# Fitting an antibody to a HIT family protein

How can one binder satisfy both oily side chains and exposed polar backbone? This site on a HIT family protein from Bacillota presents both, with charged residues among them, and burying a polar group without a partner costs energy.

Target sequence: MKTDPNCVFCQKTEADYIVENELAASFLDFYPVSKGHTLIIPKRHVRQIWDVTAEERKAIWDLIEQNKAILDEKCHPDGYNVTINSGAAAGQSVFHCHIHLIPRYWSEDPQRKPVPAQYLIPNKRPQFKGMD

Starting antibody Fv: VH: EVQLQQSGPELVQPGASVKISCKTSGYTYEVETIHWVKQSHGKSLEWIGGILIIFDKISYKQSFKDKATLTVDKSSSTAYMELNSLTSEDSAVYYCATNQFLYWGQGTLVTVSA VL: DILLTQSPAILSVSPGERVSFSCRASQSIRQNLHWFQQRINGSPRLLIEYANRLASGIPSRFSGSGSGTDFTLTINSVESEDIADYYCQQGYSLPFTFGSGTKLEIK

In silico complex, binder last:
Amino acid sequence: MKTDPNCVFCQKTEADYIVENELAASFLDFYPVSKGHTLIIPKRHVRQIWDVTAEERKAIWDLIEQNKAILDEKCHPDGYNVTINSGAAAGQSVFHCHIHLIPRYWSEDPQRKPVPAQYLIPNKRPQFKGMD
Amino acid sequence: EVQLQQSGPELVQPGASVKISCKTSGYTYEVETIHWVKQSHGKSLEWIGGILIIFDKISYKQSFKDKATLTVDKSSSTAYMELNSLTSEDSAVYYCATNQFLYWGQGTLVTVSA
Amino acid sequence: DILLTQSPAILSVSPGERVSFSCRASQSIRQNLHWFQQRINGSPRLLIEYANRLASGIPSRFSGSGSGTDFTLTINSVESEDIADYYCQQGYSLPFTFGSGTKLEIK
Repeated sequence: MKTDPNCVFCQKTEADYIVENELAASFLDFYPVSKGHTLIIPKRHVRQIWDVTAEERKAIWDLIEQNKAILDEKCHPDGYNVTINSGAAAGQSVFHCHIHLIPRYWSEDPQRKPVPAQYLIPNKRPQFKGMD
Repeated sequence: EVQLQQSGPELVQPGASVKISCKTSGYTYEVETIHWVKQSHGKSLEWIGGILIIFDKISYKQSFKDKATLTVDKSSSTAYMELNSLTSEDSAVYYCATNQFLYWGQGTLVTVSA
Repeated sequence: DILLTQSPAILSVSPGERVSFSCRASQSIRQNLHWFQQRINGSPRLLIEYANRLASGIPSRFSGSGSGTDFTLTINSVESEDIADYYCQQGYSLPFTFGSGTKLEIK
């Protein structure tokens, strides 16, 4: 399976994974915006969602459903954002395709109105010099 | 910014147990994993185990599996490590640390008197 | 368990010198190697993650390199505040392990 030694997501292993299947894996976001904020990635190094195969898309979606089921049981969220930032203009900072699964809770802010997930992801994510 | 405050030094007798606390403050959803690390005098750091809080997933280094018990009180944002059946070899500074060891507590000195 | 071997045990240098710390893994860990600084009476502090990525707030005089089994931490111009023990740590497989450390002394 193709990997990139300079990609931090390619360095993730079973020690980091919540769940995995043949083509995909999930792990906690390093800078979560909510309790249980999870990333799902293809194991192969591909830059954006447009570069995955049909089989990888199914594998990724199967893991989204598995992670959601676990989060439902452990955290009881009131809703979810499923977000893919594709390209630097869309806020992508690691150029290995990753899907954000963001549990949402009314207890976060009782007066909160729904906002796009991009306003929840901090601008202060670590910058990985020389990456991708 | 996340800060980890550990409980104070412990002086205990052989055979006793000790429970060390690690309270997080300034939490903004960054602390979902707590690791525990032992540092004996003049020796390197040794990973004891870690807890993935949301998923109740606990991992131990095999040599600590029967020595240490990791727990968390989610309501108080406090992680705990209990060390049982203490011997002089358990005398060390014990640290808690967050995911990928980004933030560390100040350490808790445990001294097991002869 | 993955053994991390650090060498030398002690580095003694003058201020302004360039120094390098070696860490070797008993098997390939890709780039899942991280460097920590521990000053006397202090807690460990993350310097470098994933072999070559400078952690937030760490001075640019620190850098890291390597992949597979051989890794290097470099301080390009040592300052007096750099007096500390330096540890490598692998996050590739459980149990996580640390190297034995290299003590940096200033002449």

Structures and outcomes here are computed, so every effect on binding is a prediction. Binder residues carry HC (heavy chain) or LC (light chain), numbered sequentially along each chain; unprefixed residues are the target's. Each step is compared with the baseline, the best design so far.

## CDR-L3, CDR-H2 and CDR-L1

Assume LC Tyr92Thr and LC Ser93Asp are introduced. Is binding predicted to drop?

Prediction: No, it stays about level, and the baseline stands. LC Thr92 keeps the backbone hydrogen bond to Thr13 but loses the tyrosine's packing there. LC Asp93 gives up a marginal contact with Ala15. Neither lost contact appears essential.

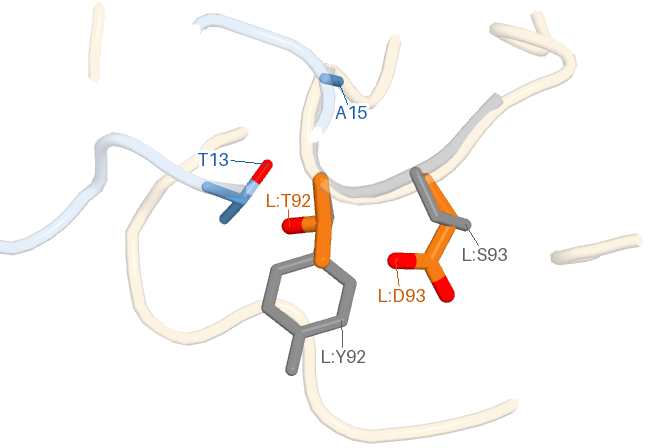
LC Tyr92Thr and LC Ser93Asp near Thr13 and Ala15, with old side chains gray, new ones orange and target residues blue. Here and below, any dashes link polar atoms that lie close in one sampled model; a bond that most other predictions lack is treated as absent in the text.

Is the HC Ile54Val version a better binder than the baseline?

Prediction: Yes, and it becomes the baseline. Valine retains isoleucine's contacts with Lys35 and Cys75 and adds Gly36. Being one carbon smaller, it may settle closer to the target backbone.

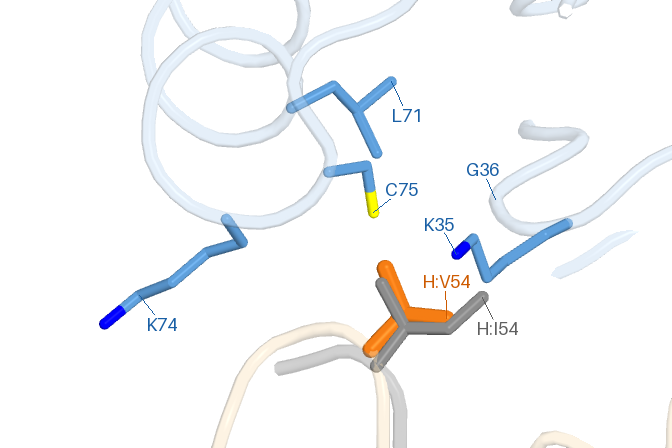
HC Ile54Val with Lys35, Gly36 and Cys75.

True or false: LC Arg30His changes binding very little.

Prediction: False; binding deteriorates sharply. Arginine's hydrogen bond to the Cys10 backbone gives way to histidine resting against Pro5, and HC Val54 loses Gly36. Histidine probably lacks the reach for that bond.

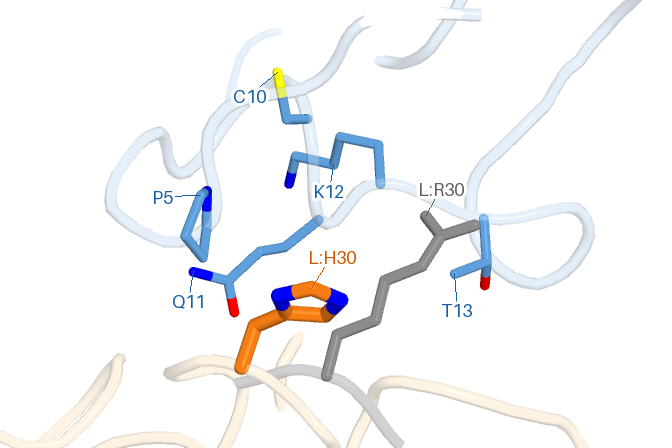
LC Arg30His near Pro5 and Cys10.

## The Leu28 patch and the N-terminal loop

Should I prioritize HC Tyr29Ser with HC Glu32Tyr?

Prediction: No; binding falls. HC Tyr29 lies against Pro32 and Val33, whereas serine only grazes Pro32 and Arg112. HC Tyr32 keeps Leu28 but loses glutamate's contact with Pro32 and hydrogen bond to the Gly36 backbone. Either change could be responsible.

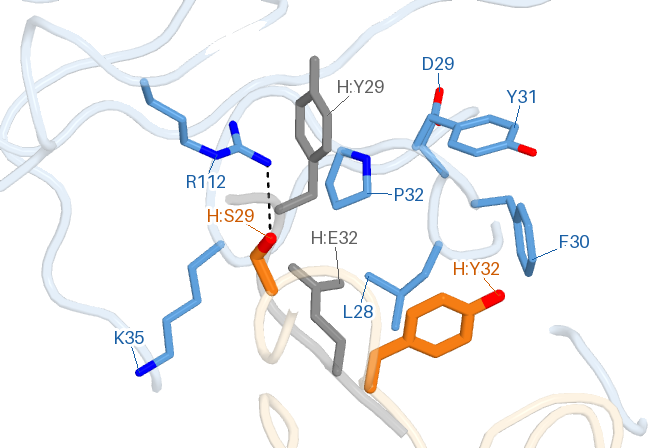
HC Tyr29Ser and HC Glu32Tyr near Leu28, Pro32 and Arg112.

Suppose HC Leu52Asn and LC Gln31Arg are introduced. Is binding predicted to drop?

Prediction: Yes, it drops. Polar asparagine largely gives up leucine's hydrophobic contact with Leu28. LC Arg31 keeps the backbone bond to Gln11 and adds packing and hydrogen bonds to the Pro5 and Asn6 backbone, yet these extra contacts do not rescue the pair.

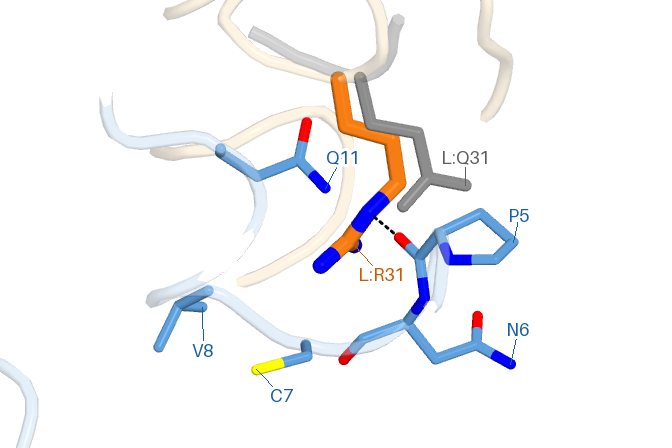
LC Gln31Arg with Pro5, Asn6 and Gln11.

Does LC Gln31Tyr with LC Phe96Met make a better binder?

Prediction: No, a much poorer one. In the baseline, LC Gln31 bonds to Gln11 through its backbone and LC Phe96 covers Ala15. The variant cannot be placed reliably on the target, so its contacts offer no explanation.

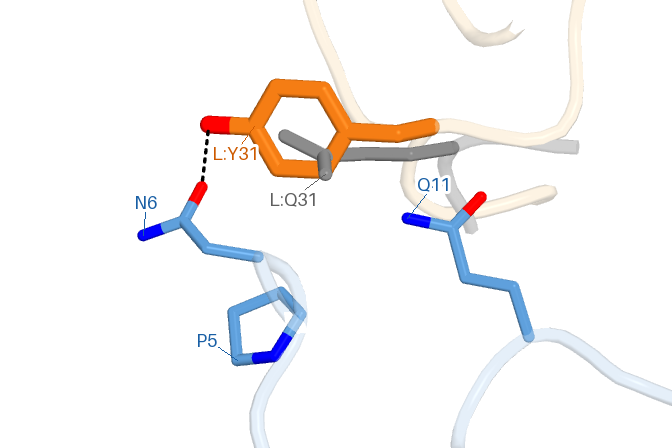
LC Gln31Tyr near Pro5, Asn6 and Gln11.

True or false: LC Asn52Glu makes little difference to binding.

Prediction: False; binding deteriorates. Both side chains merely brush Asn6, so the contacts do not explain it. The added negative charge may be unwelcome.

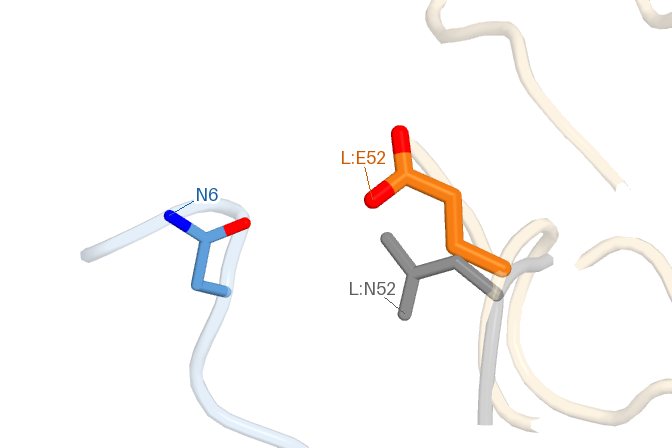
LC Asn52Glu beside Asn6.

Is HC Thr33Trp worth prioritizing?

Prediction: No; binding falls. Tryptophan makes no more contact with Leu28 than threonine does. LC Arg30 gains Gln11, but HC Phe55 loses Leu28, suggesting that the bulky ring disturbs nearby packing.

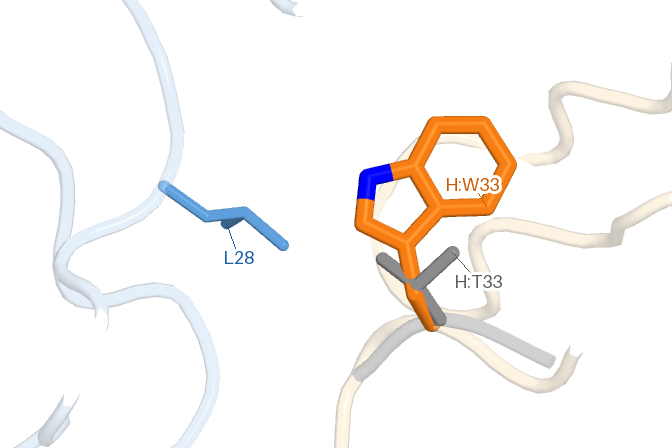
HC Thr33Trp beside Leu28.

Assume LC Arg30Lys and LC Tyr92Phe are made together. Is binding predicted to drop?

Prediction: Yes, it drops. Phenylalanine preserves both the packing and the backbone bond at Thr13, while lysine loses the bond to Cys10. Lysine is therefore the likelier cause, hinting that positive charge cannot substitute for arginine's guanidinium group.

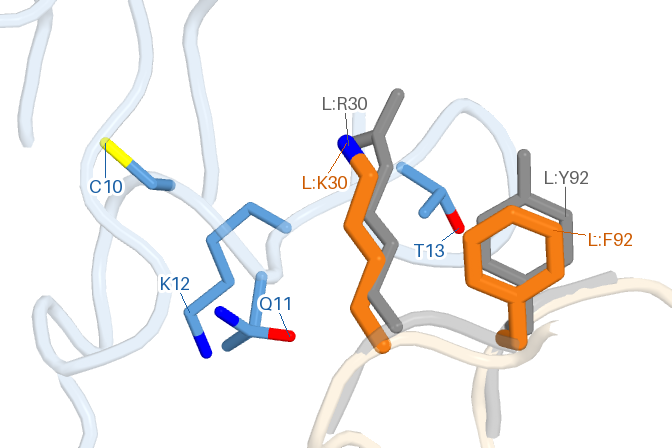
LC Arg30Lys and LC Tyr92Phe near Cys10, Gln11 and Thr13.

## CDR-L2 and the HC loops

Would LC Arg53Ser give a better binder than the baseline?

Prediction: No, a far poorer one. Arginine hydrogen-bonds to the Asn6 backbone and leans on Val8. Serine, apparently too short for either role, has only a faint contact with Lys129.

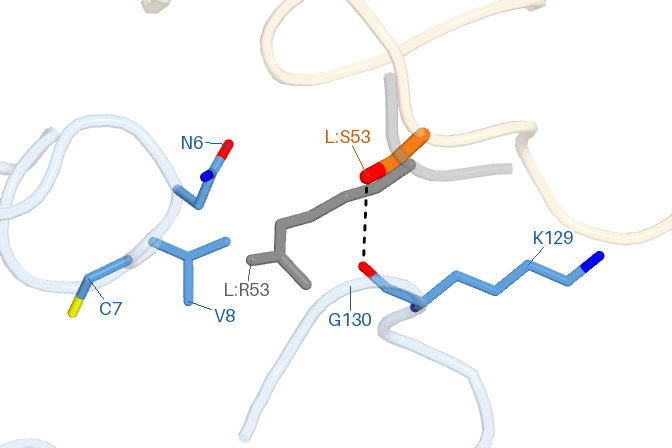
LC Arg53Ser near Asn6, Val8 and Lys129.

True or false: HC Glu32Lys with HC Val54Ile leaves binding much the same.

Prediction: False; binding deteriorates. Lysine keeps Leu28 but trades Pro32 and the Gly36 bond for packing against Phe30 and bonds to the Asp29 and Phe30 backbone. Isoleucine leaves Lys35, Gly36 and Cys75 for Leu28. HC Tyr29 loses Val33, HC Leu52 loses Leu28 and HC Gln100 loses Phe30, suggesting a wider shift.

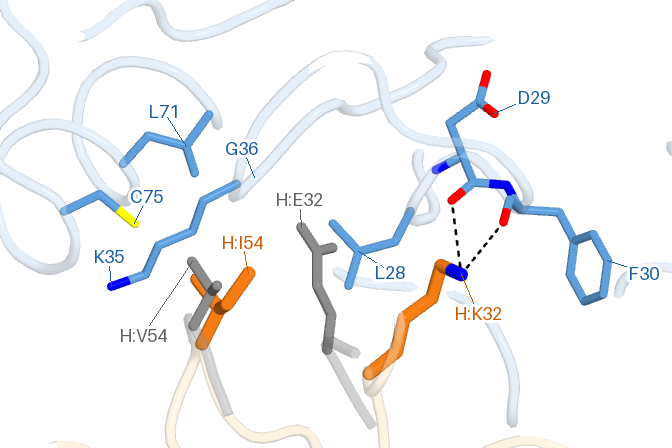
HC Glu32Lys and HC Val54Ile with Leu28, Asp29, Phe30, Lys35 and Cys75.

Should I prioritize LC Ile29Phe with LC Tyr50Ala?

Prediction: No; binding falls steeply, and the modelled placement is unreliable. Alanine removes a side chain that lies against Val8 and Gln11 and hydrogen-bonds to Lys12. That is a plausible cause, although enlarging LC Ile29, which hardly meets Gln11, could also distort its loop.

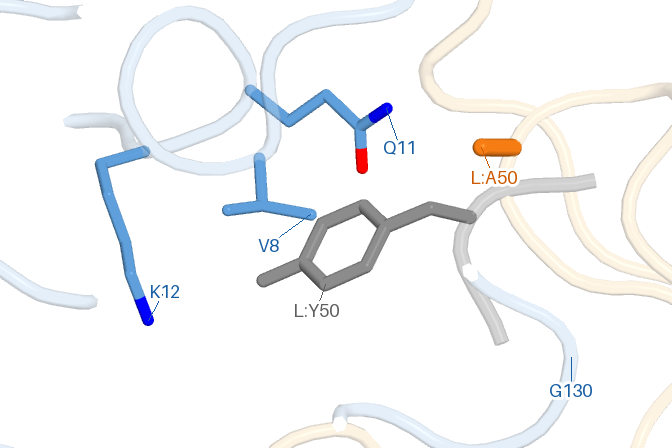
LC Tyr50Ala near Val8, Gln11 and Lys12.

Suppose HC Leu52Met is introduced. Is binding predicted to drop?

Prediction: No, it rises, and this becomes the baseline. Methionine keeps the contact with Leu28, while HC Phe55 gains Thr38. A flexible, unbranched hydrophobic side chain may let the neighboring ring seat better.

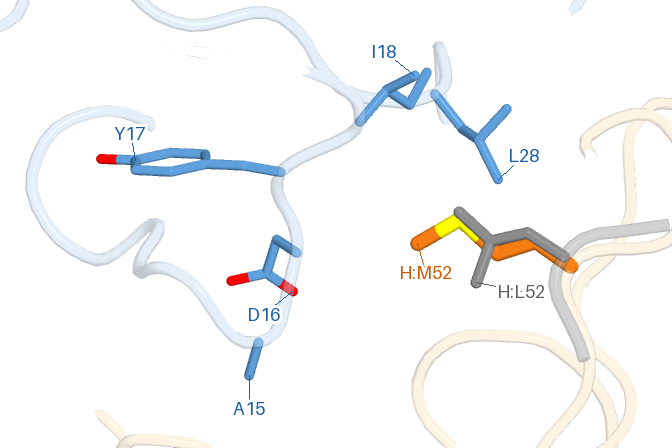
HC Leu52Met near Ile18 and Leu28.

## From Lys74 to Asp16 and Pro32

Is the version with HC Val54Ile and LC Gln31Arg a better binder?

Prediction: No, it is poorer. Isoleucine touches Lys35 and Cys75, as valine does in this baseline. Arginine keeps the Gln11 bond and adds packing and a hydrogen bond at Pro5, while LC Arg53 loses a contact with Phe128. The result fits the earlier preference for valine, but arginine's share is unresolved.

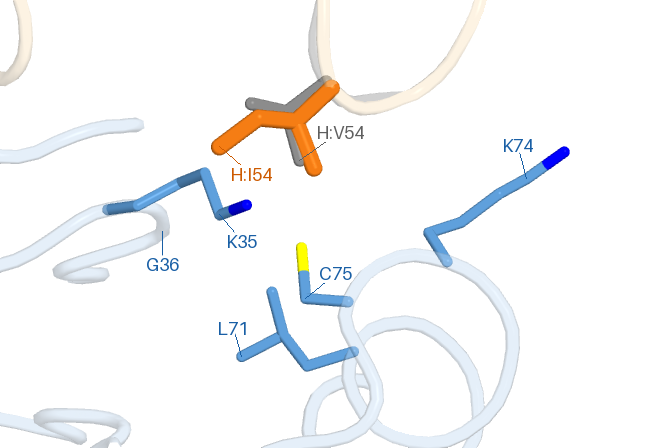
HC Val54Ile with Lys35, Gly36 and Cys75.

True or false: HC Asp56Asn has little effect on binding.

Prediction: False; binding deteriorates. Aspartate forms a salt bridge with Lys74, whereas similarly sized, neutral asparagine holds no stable contact. LC Arg53 also loses Phe128, but the missing charge is the simpler explanation.

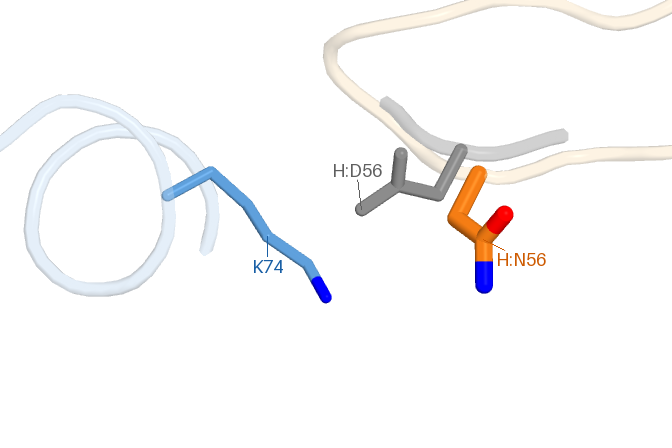
HC Asp56Asn beside Lys74.

Does HC Leu102Phe with LC Gly91Tyr deserve priority?

Prediction: No; binding falls sharply. Phenylalanine abandons leucine's contact with Phe30 and only skims Lys129. Tyrosine touches and hydrogen-bonds to Asp16, where glycine just brushes Thr13 and Ala15. However, HC Met52 loses Leu28, and the bonds from LC Gln31 to Gln11 and LC Arg53 to Asn6 disappear. The added bulk may displace the binder.

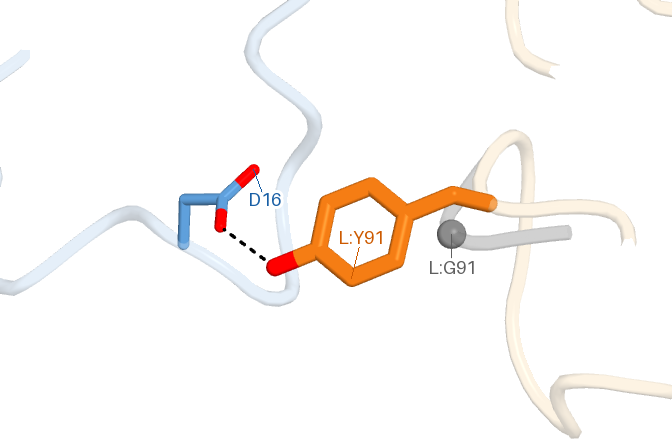
LC Gly91Tyr beside Asp16.

Assume HC Tyr29Thr and HC Glu32Gln are introduced. Is binding predicted to drop?

Prediction: No, it rises, and both changes are kept. Threonine retains Ser34, swaps Val33 for Pro32 and hydrogen-bonds to Asp109. Glutamate has no stable contact in this baseline, whereas glutamine meets Leu28 and Pro32 and bonds to the Asp29 backbone, perhaps helped by losing its negative charge. HC Tyr27 gains Gln111, Arg112 and Lys113, though LC Arg53 loses Phe128. The credit belongs to the pair.

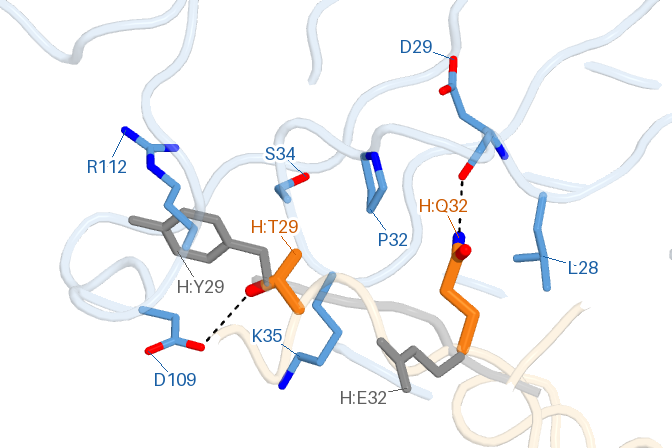
HC Tyr29Thr and HC Glu32Gln with Leu28, Asp29, Pro32, Ser34 and Asp109.

## What the target wants

The best design carries HC Tyr29Thr, HC Glu32Gln, HC Leu52Met and HC Ile54Val. It is predicted to bind far better than the start, with a confidently modelled interface.

Final sequence: VH: EVQLQQSGPELVQPGASVKISCKTSGYTTEVQTIHWVKQSHGKSLEWIGGIMIVFDKISYKQSFKDKATLTVDKSSSTAYMELNSLTSEDSAVYYCATNQFLYWGQGTLVTVSA VL: DILLTQSPAILSVSPGERVSFSCRASQSIRQNLHWFQQRINGSPRLLIEYANRLASGIPSRFSGSGSGTDFTLTINSVESEDIADYYCQQGYSLPFTFGSGTKLEIK

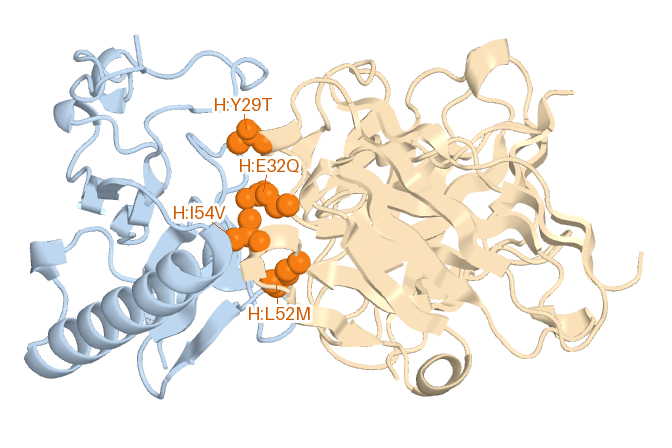
The final complex, with the target pale blue, the binder pale orange and side chains that differ from the start as orange spheres.

The predictions favor well-fitted hydrophobic side chains in CDR-H2: HC Met52 against Leu28, compact HC Val54 by Lys35 and Cys75, and the unvaried HC Phe55 among Ile18, Leu28, Thr38, Ile70 and Leu71. Alongside them, HC Asp56 supplies a negative charge for Lys74. In CDR-H1, they favor neutral, polar HC Thr29 and HC Gln32 together, bonding to Asp109 and the Asp29 backbone.

On the light chain, they favor long hydrogen-bond donors, LC Arg30 and LC Arg53, for the Cys10 and Asn6 backbone. LC Tyr50 and HC Leu102 also look worth keeping, although each is changed only in a pair. LC position 92 appears more tolerant.

The models argue against shortening those arginines, neutralizing HC Asp56, or introducing LC Glu52, HC Trp33 or the bulky pair HC Phe102 and LC Tyr91. New contacts are no guarantee of better predicted binding, especially when established ones are lost.